Q: What does the starting design look like, and how does it sit? The target is a terminase gpP N-terminus-related DNA-binding protein from Bacillaceae, possibly just one domain of it.

Target sequence: MTHSRQHEIETLLTAMKTTKDKRMYERYQAIYFYLQGYSKKEITTMIGRSEKTIYNYVNAYEEKGLDGLTMGQSPGAPRKLTPEQEQDL

Starting minibinder, 89 residues: MVAEMERAMERLVAEARNIGDSAAEIADLMRRIEALLREVSAEARRLENDNSPQGKQDKFMLGLIGGLLQGSYNLLEAKLDEVRRAAAQ

This is the structural model for those sequences.
């Protein structure tokens, strides 16, 4: 898995070069380590954020790629599934 | 210079991901990360008054490189403590 994600790492490093928002640095750092194959628990130790925060960064990336990271929204926004959303599971 | 530091950082982060349970090897990798952190800091100081677009981008990238190195260092420090505790039991 992680060895095949080299292109994503290169794309991420390019995005890091174009951003100046400190909140984005942490998100990019989390994803950089994730793409290297670190577990979410390990990333918690590396960055010093909660596991919930790290899970939210990774989930946003896996769902929307880099666009999921660039919104400026805080991790941990509540999610409520409507009956219509249940069919996607 | 910054591109070379970026590649060196990438190698050290990958080595940290693949490190085994040898305390000596973990400590050696930590020392190599510290050495690169010192080089990153020295380069940032050389660029302190370089306000060109390239100088500003280089200082920004040096900050990102330093943060990723620090994350790997934090994880290795925790791992070294675990290995030493296991050896003491």
């Amino acid at each position: 898995m992680t060895h095949s994600r080299q292109h994503e790492i290169e794309t991420l490093l390019t995005a890091m070069k174009t951003t100046k928002d400190k909140r984005m640095y942490e998100r990019y750092q989390a994803i950089y380590f994730y793409l290297q194959g670190y577990s979410k628990k390990e990333i918690t130790t590396m960055i010093g954020r909660s596991e919930k925060t790290i899970y939210n960064y990774v989930n946003a990336y896996e769902e929307k790629g880099l666009d999921g990271l660039t919104m400026g929204q805080s991790p941990g926004a509540p999610r409520k599934l409507t009956p219509e959303q249940e069919q996607d599971l | 210079m910054v591109a070379e530091m970026e590649r060196a950082m990438e190698r050290l982060v990958a080595e940290a991901r693949n490190i085994g349970d040898s305390a000596a090897e973990i400590a050696d990798l930590m020392r190599r990360i510290e050495a690169l952190l010192r080089e990153v800091s020295a380069e940032a100081r050389r660029l302190e008054n370089d306000n060109s677009p390239q100088g500003k981008q280089d200082k920004f990238m040096l900050g990102l490189i330093g943060g990723l190195l620090q994350g790997s260092y934090n994880l290795l420090e925790a791992k070294l403590d675990e290995v030493r505790r296991a050896a003491a039991q």

A: The structures and binding effects described here are all computed, not measured. The binder uses its first and third helices. On the first, Glu6 pairs with the target's Lys17, while Met9, Val13 and Arg17 lie along the target's Tyr32-to-Tyr38 stretch. On the third, Gln57, Phe60, Met61 and Leu64 cover the target's Met16-to-Tyr25 region, Leu68 meets its Gln29, Tyr32 and Phe33, and Asn74 and Leu75 reach its Met46.

Q: The first round tries F60M. Is that predicted to be a stronger binder than the starting design, or a weaker one?

A: Neither; it is about equivalent. The binder's Phe60 rests against the target's Thr19, Lys20 and Tyr25, whereas methionine only grazes Thr19 and Tyr25. The ring appears dispensable here, but a tie leaves the best design so far unchanged.

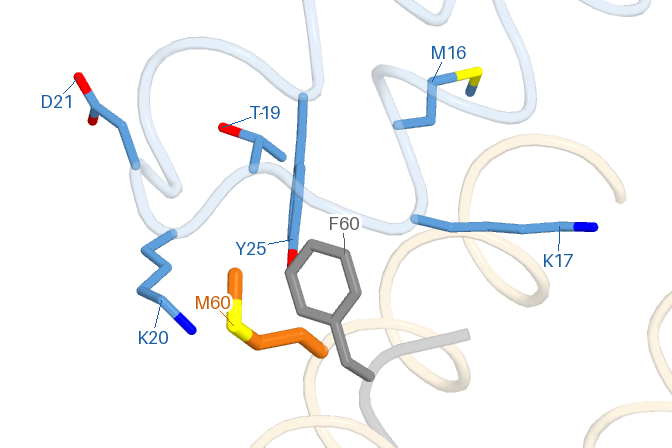
F60M near the target's Thr19, Lys20 and Tyr25, with the old side chain gray, the new one orange and target residues blue. Throughout, dashed lines are the polar contacts of just the one model drawn; the text counts only contacts that most of the models share.

Q: In which direction do V13P and L68I push predicted binding?

A: Nowhere much. On the first helix, proline loses Val13's packing against the target's Tyr32, Phe33 and Gln36 but retains the backbone hydrogen bond to Tyr38. On the third, isoleucine touches the same target residues as Leu68, as befits a similar hydrocarbon. Neither is kept.

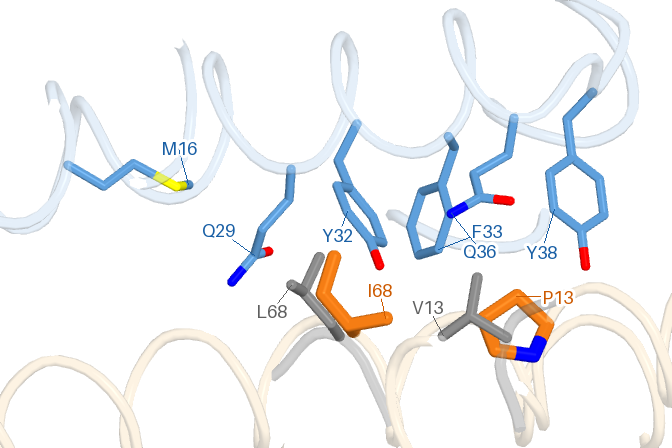
V13P and L68I beside the target's Gln29, Tyr32, Phe33, Gln36 and Tyr38.

Q: Do Q57D and D81R leave the target held more firmly in the model?

A: Yes, more firmly, and both are carried forward. The binder's Gln57 leans on the target's Lys17 and hydrogen-bonds to its backbone; aspartate instead forms a salt bridge with the target's Lys20. An acid plausibly suits this lysine-rich patch. Position 81 makes no lasting contact either way, but the two effects cannot be separated.

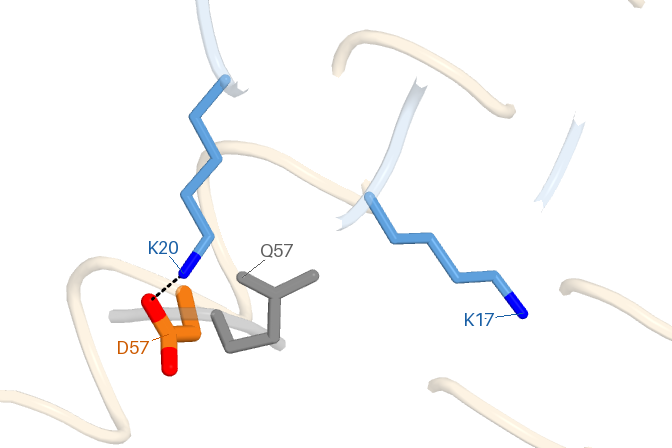
Q57D with the target's Lys17 and Lys20.

Q: Is the variant with N18D and G71A expected to be stronger or weaker than the best design so far?

A: Neither, so both are dropped. Binder position 18 stays out of contact. Alanine's methyl group settles against the target's Phe33 and Met46, which Gly71 only brushes, while the binder's Arg17 loses a hydrogen bond to the target's Gly37 backbone. These changes may offset each other.

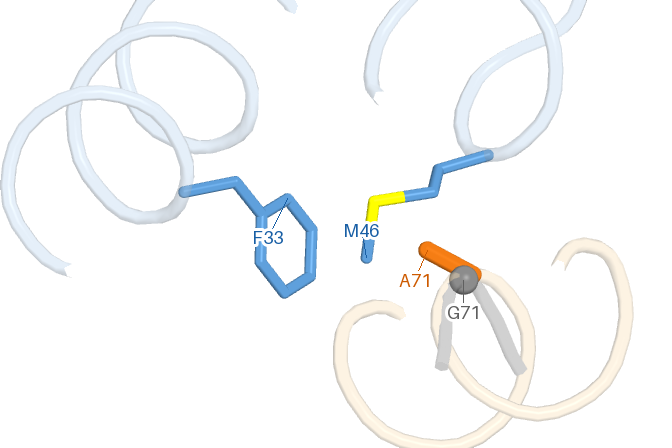
G71A beside the target's Phe33 and Met46.

Q: Which way do E10D and S72A move computed binding?

A: It stays about level. The binder's Glu10 skims the target's Leu13 and Tyr32, whereas the shorter aspartate hydrogen-bonds to Tyr32 and Gln36. Position 72 remains marginal, and the binder's Val13 gains packing on the target's Tyr38. Extra hydrogen bonds need not pay, since polar groups give up water to form them. The pair is not kept.

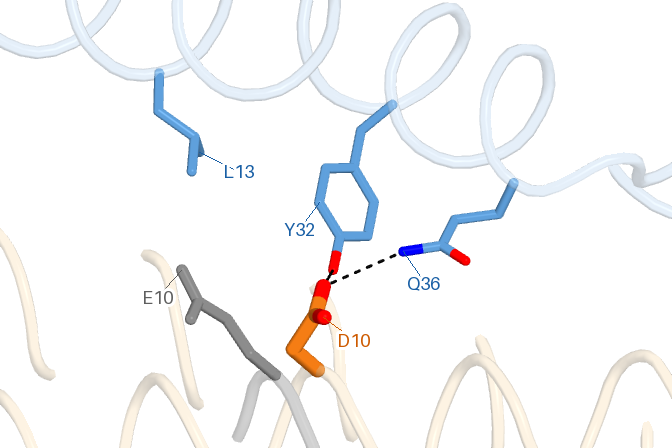
E10D with the target's Leu13, Tyr32 and Gln36.

Q: Would L68K with G71S give a firmer predicted hold?

A: No, a far weaker one. Lysine trades Leu68's packing on the target's Gln29, Tyr32 and Phe33 for a hydrogen bond to Gln36, and Ser71 presses against the target's Phe33 and Met46. The binder shifts, gaining contacts through Asp57 and Leu64 but losing backbone hydrogen bonds to the target's Tyr38. A charge or a hydroxyl beside this nonpolar surface could be responsible.

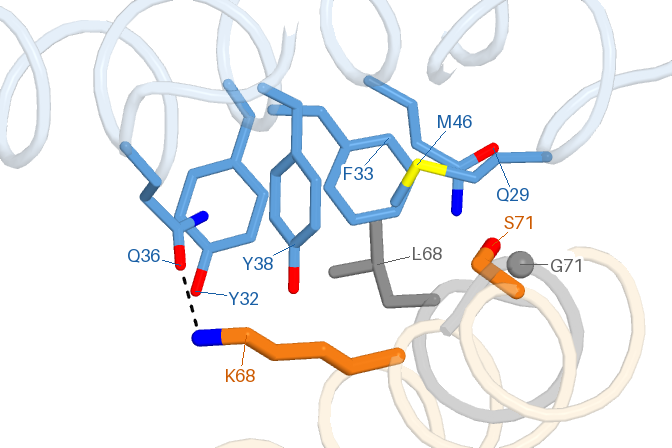
L68K and G71S near the target's Tyr32, Phe33, Gln36 and Met46.

Q: Does L75E make a stronger or a weaker binder in the prediction?

A: A far weaker one. The binder's Leu75 nestles among the target's Tyr38, Glu42, Thr45 and Met46, and with glutamate the binder cannot be placed reliably. The likely cause is putting a negative charge in a largely nonpolar site, next to the target's own Glu42.

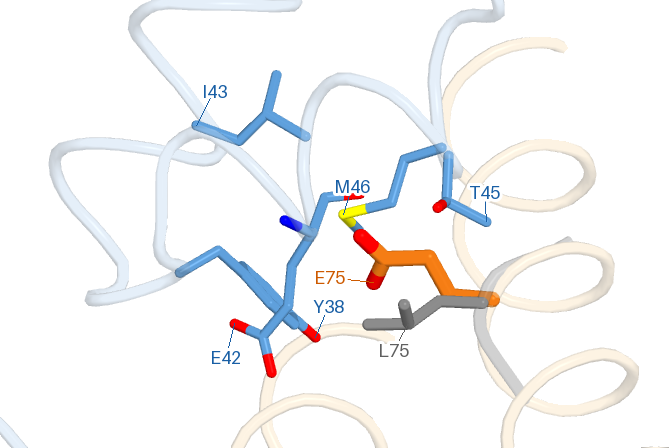
L75E laid onto the earlier design's pose, among the target's Tyr38, Glu42, Thr45 and Met46.

Q: Where does E6L take predicted binding?

A: Essentially nowhere, and Glu6 stays. Its salt bridge to the target's Lys17 gives way to leucine packing on the target's Leu13, and the binder's Met9 gains contact with the target's Tyr32. Either kind of side chain seems acceptable here.

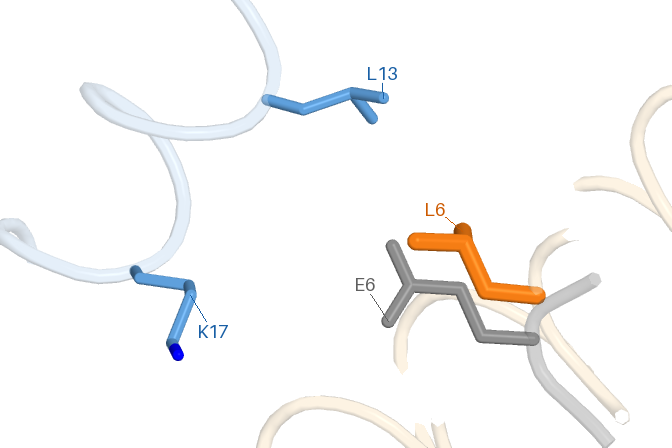
E6L with the target's Leu13 and Lys17.

Q: Is the modelled grip any firmer with R17L and L68I?

A: No, about as firm, so neither is adopted. Leucine gives up the hydrogen bonds from the binder's Arg17 to the target's Gln36 and Gly37 backbone, but preserves packing on Gly37 and Tyr38 and the backbone bond to Tyr38. The binder's Ile68 still covers the target's Tyr32 and Phe33. Arginine's charged tip appears optional.

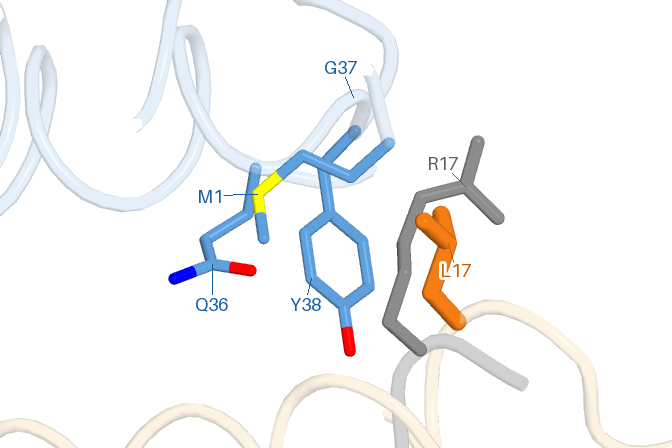
R17L beside the target's Gln36, Gly37 and Tyr38.

Q: Do D28S and K56E give a stronger predicted binder, or a weaker one?

A: A stronger one, and both join the best design so far. Neither position, on the second and third helices respectively, touches the target steadily before or after, so contacts do not explain the gain. Replacing a positive charge with a negative one near the target's lysines might help, but that is conjecture.

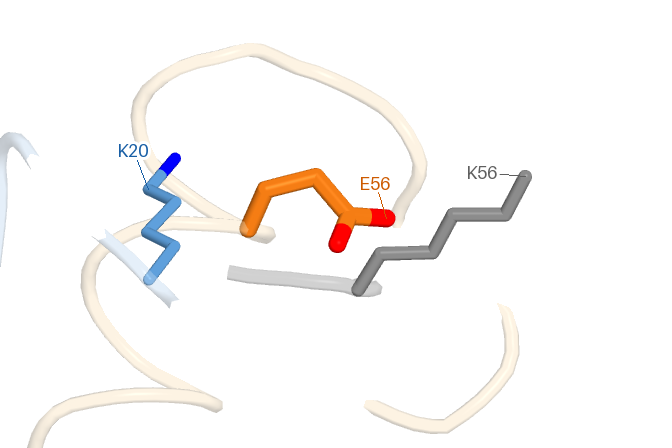
K56E with the target's Lys20.

Q: In which direction do R17K and N74R send computed binding?

A: It stays put, and neither is kept. The binder's Lys17 exchanges arginine's hydrogen bonds to the target's Gln36 and Gly37 backbone for a salt bridge with Glu42. Its Arg74 bonds to the target's Met46 backbone just as Asn74 does. These look like even trades between polar groups.

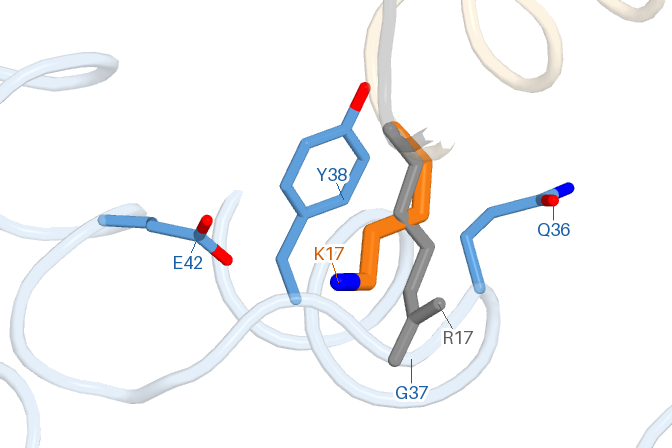
R17K near the target's Gln36, Gly37, Tyr38 and Glu42.

Q: Are L64S and N74S expected to hold the target more firmly?

A: No, far less firmly. The binder's Leu64 packs on the target's Met16, whereas serine touches and hydrogen-bonds to Tyr25 instead. Ser74 loses the bond to the target's Met46 backbone, and the binder's Phe60 loses one to the target's Tyr25. Removing leucine's nonpolar bulk is a plausible cause, though this round does not isolate it.

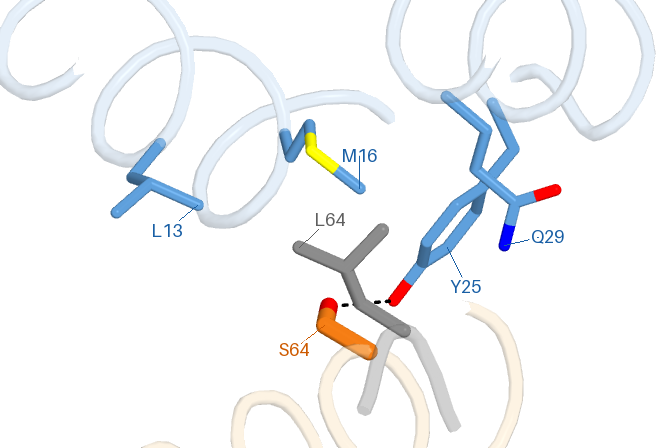
L64S with the target's Leu13, Met16, Tyr25 and Gln29.

Q: Is E48A stronger or weaker, as modelled?

A: Neither, and it is not retained. Position 48, on the binder's second helix, has no persistent target contact as glutamate or alanine, which fits the lack of effect.

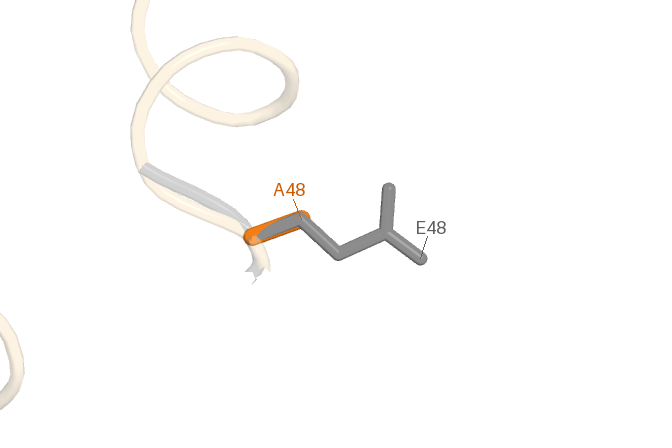
E48A with the old binder laid onto the new pose, and no target residue close enough to draw.

Q: Which way does L68Q push predicted binding?

A: Upward, by a lot, and it is carried forward. Glutamine keeps Leu68's contact with the target's Phe33, releases Gln29 and Tyr32, and hydrogen-bonds to Gln36. The binder repositions: Asp57 pairs with the target's Lys17, and Phe60 and Leu64 reach the target's Leu13, while Val13 and Arg17 lose some contacts. The new seating may matter more than the hydrogen bond, since Lys68 also makes that bond in a variant that fares poorly.

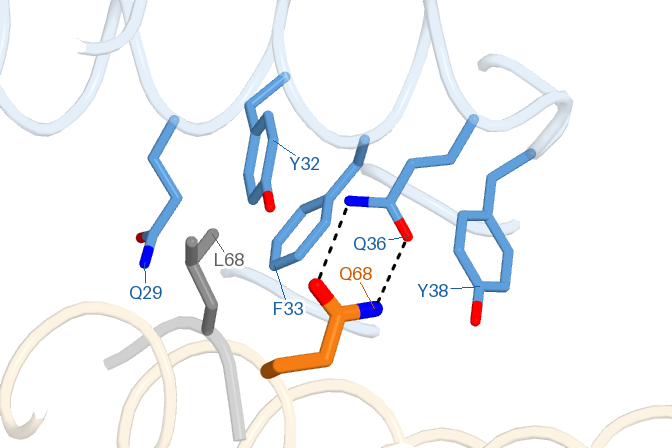
L68Q among the target's Gln29, Tyr32, Phe33, Gln36 and Tyr38.

Q: Do Q68R and G71N tighten the modelled hold?

A: No, they loosen it greatly, and no dependable pose emerges. The binder's Gln68 fits against the target's Phe33 and Gln36, with Gly71 just brushing the target's Met46. Larger side chains may crowd this spot, or arginine's charge may be unwelcome. As with L68K and G71S, the two explanations are entangled.

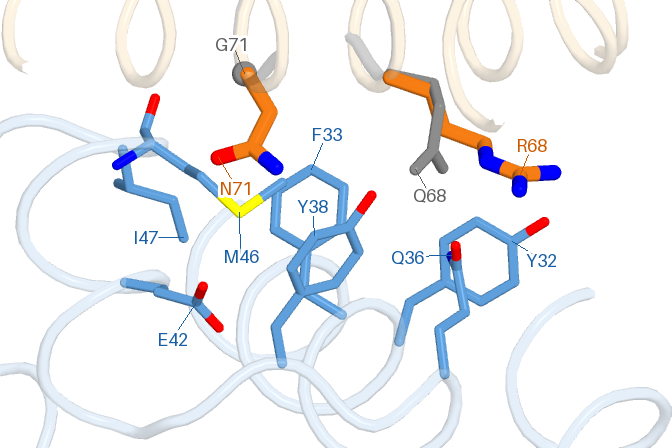
Q68R and G71N laid onto the earlier design's pose, near the target's Phe33, Gln36 and Met46.

Q: With L64N and Q68Y, is the predicted binder stronger or weaker?

A: Weaker. Tyrosine spreads further than Gln68, across the target's Tyr32, Phe33, Gln36, Tyr38 and Met46, and hydrogen-bonds to Tyr38. But asparagine abandons Leu64's packing on the target's Leu13 and Met16 for a hydrogen bond to Tyr25, and the binder's Phe60 also leaves Leu13. This echoes Ser64, suggesting that a polar bond poorly replaces leucine's packing, though tyrosine could contribute to the loss.

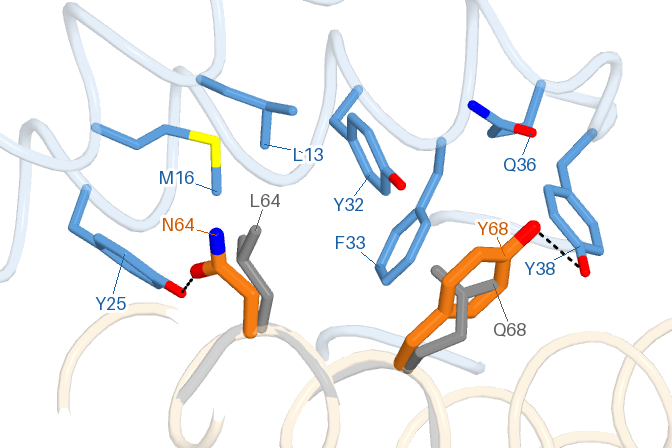
L64N and Q68Y with the target's Leu13, Met16, Tyr25, Phe33 and Tyr38.

Q: How does E6K move computed binding?

A: Hardly at all, so Glu6 remains. In the current pose, binder position 6 has no regular target contact with either charge, so there is no salt bridge left to lose.

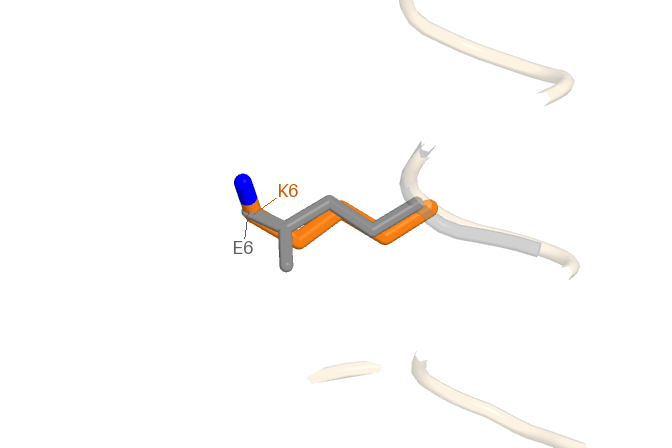
E6K, with no target residue close enough to draw.

Q: Is the target expected to be held more firmly with Q68S and N74S?

A: No, about as firmly, and neither is adopted. Ser68 loses glutamine's hydrogen bond to the target's Gln36 and only skims Tyr32 and Phe33. Ser74 keeps Asn74's contact with the target's Thr45 but lets go of Met46. Neither hydrogen bond seems essential, which points toward L64S as the trouble in its earlier pairing with N74S, although the pose has since changed.

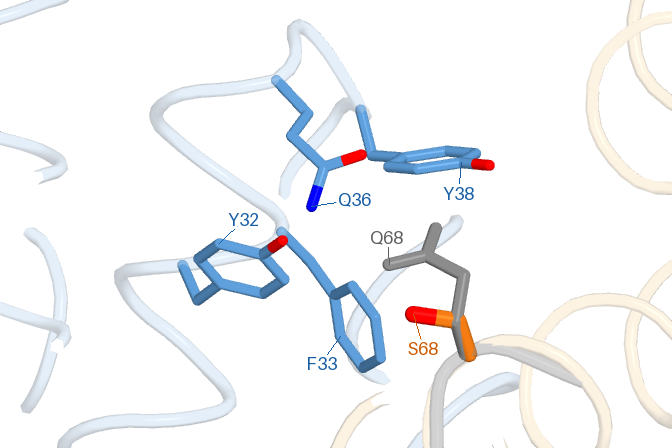
Q68S near the target's Tyr32, Phe33, Gln36 and Tyr38.

Q: Do A35R and S52T make a stronger or a weaker predicted binder?

A: Neither, and they are left out. Binder positions 35, on the second helix, and 52, in a loop, stay clear of the target before and after.

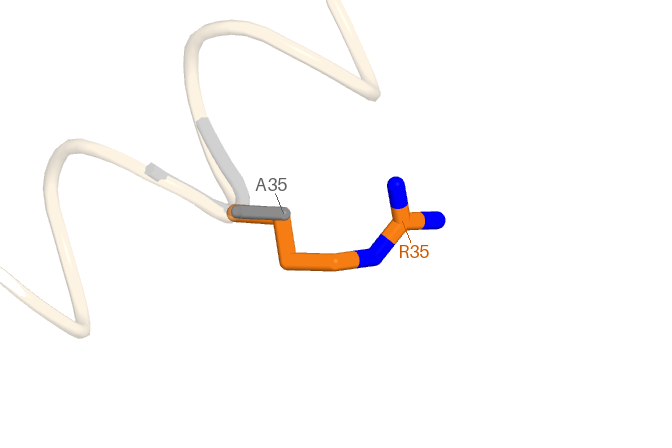
A35R, with no target residue near enough to be shown.

Q: Which design is best overall?

A: The one carrying D28S, K56E, Q57D, L68Q and D81R. It is predicted to bind far better than the start, with a confidently modelled interface.

Final sequence: MVAEMERAMERLVAEARNIGDSAAEIASLMRRIEALLREVSAEARRLENDNSPQGEDDKFMLGLIGGQLQGSYNLLEAKLREVRRAAAQ

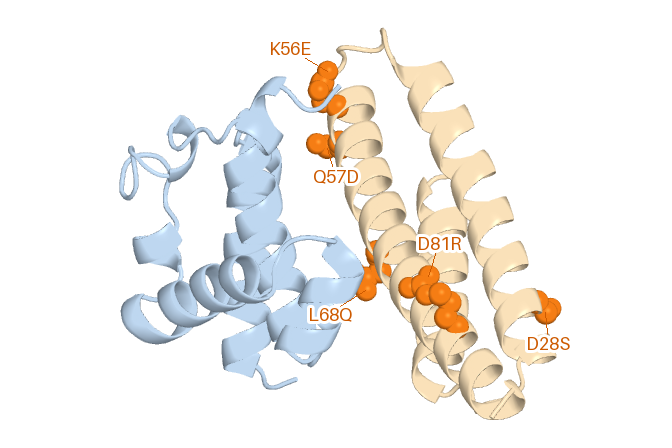
The final complex, with the target pale blue, the binder pale orange and side chains that differ from the start as orange spheres.

Q: What does this target want from a binder?

A: The predictions favor an interface carried mainly by the third helix, with nonpolar anchors at binder positions 75 and 64. Leu75 sits among the target's Tyr38, Glu42, Thr45 and Met46, and Leu64 covers the target's Leu13 and Met16. The binder's Phe60 shares that second patch, though methionine serves equally in the starting pose.

They also favor an acid at binder position 57, facing the target's lysines, and a neutral polar residue at 68, beside the target's Phe33 and Gln36. Glutamine gives a large predicted gain there, and a serine variant matches it. Glycine or alanine suits position 71. Positions 17 and 74 make supporting contacts and tolerate several side chains.

The predictions argue against an acid at 75, small polar residues at 64, and a positive charge at 68 combined with a polar residue at 71, although only the first is tested alone. Extra hydrogen bonds are no reason to give up the nonpolar anchors.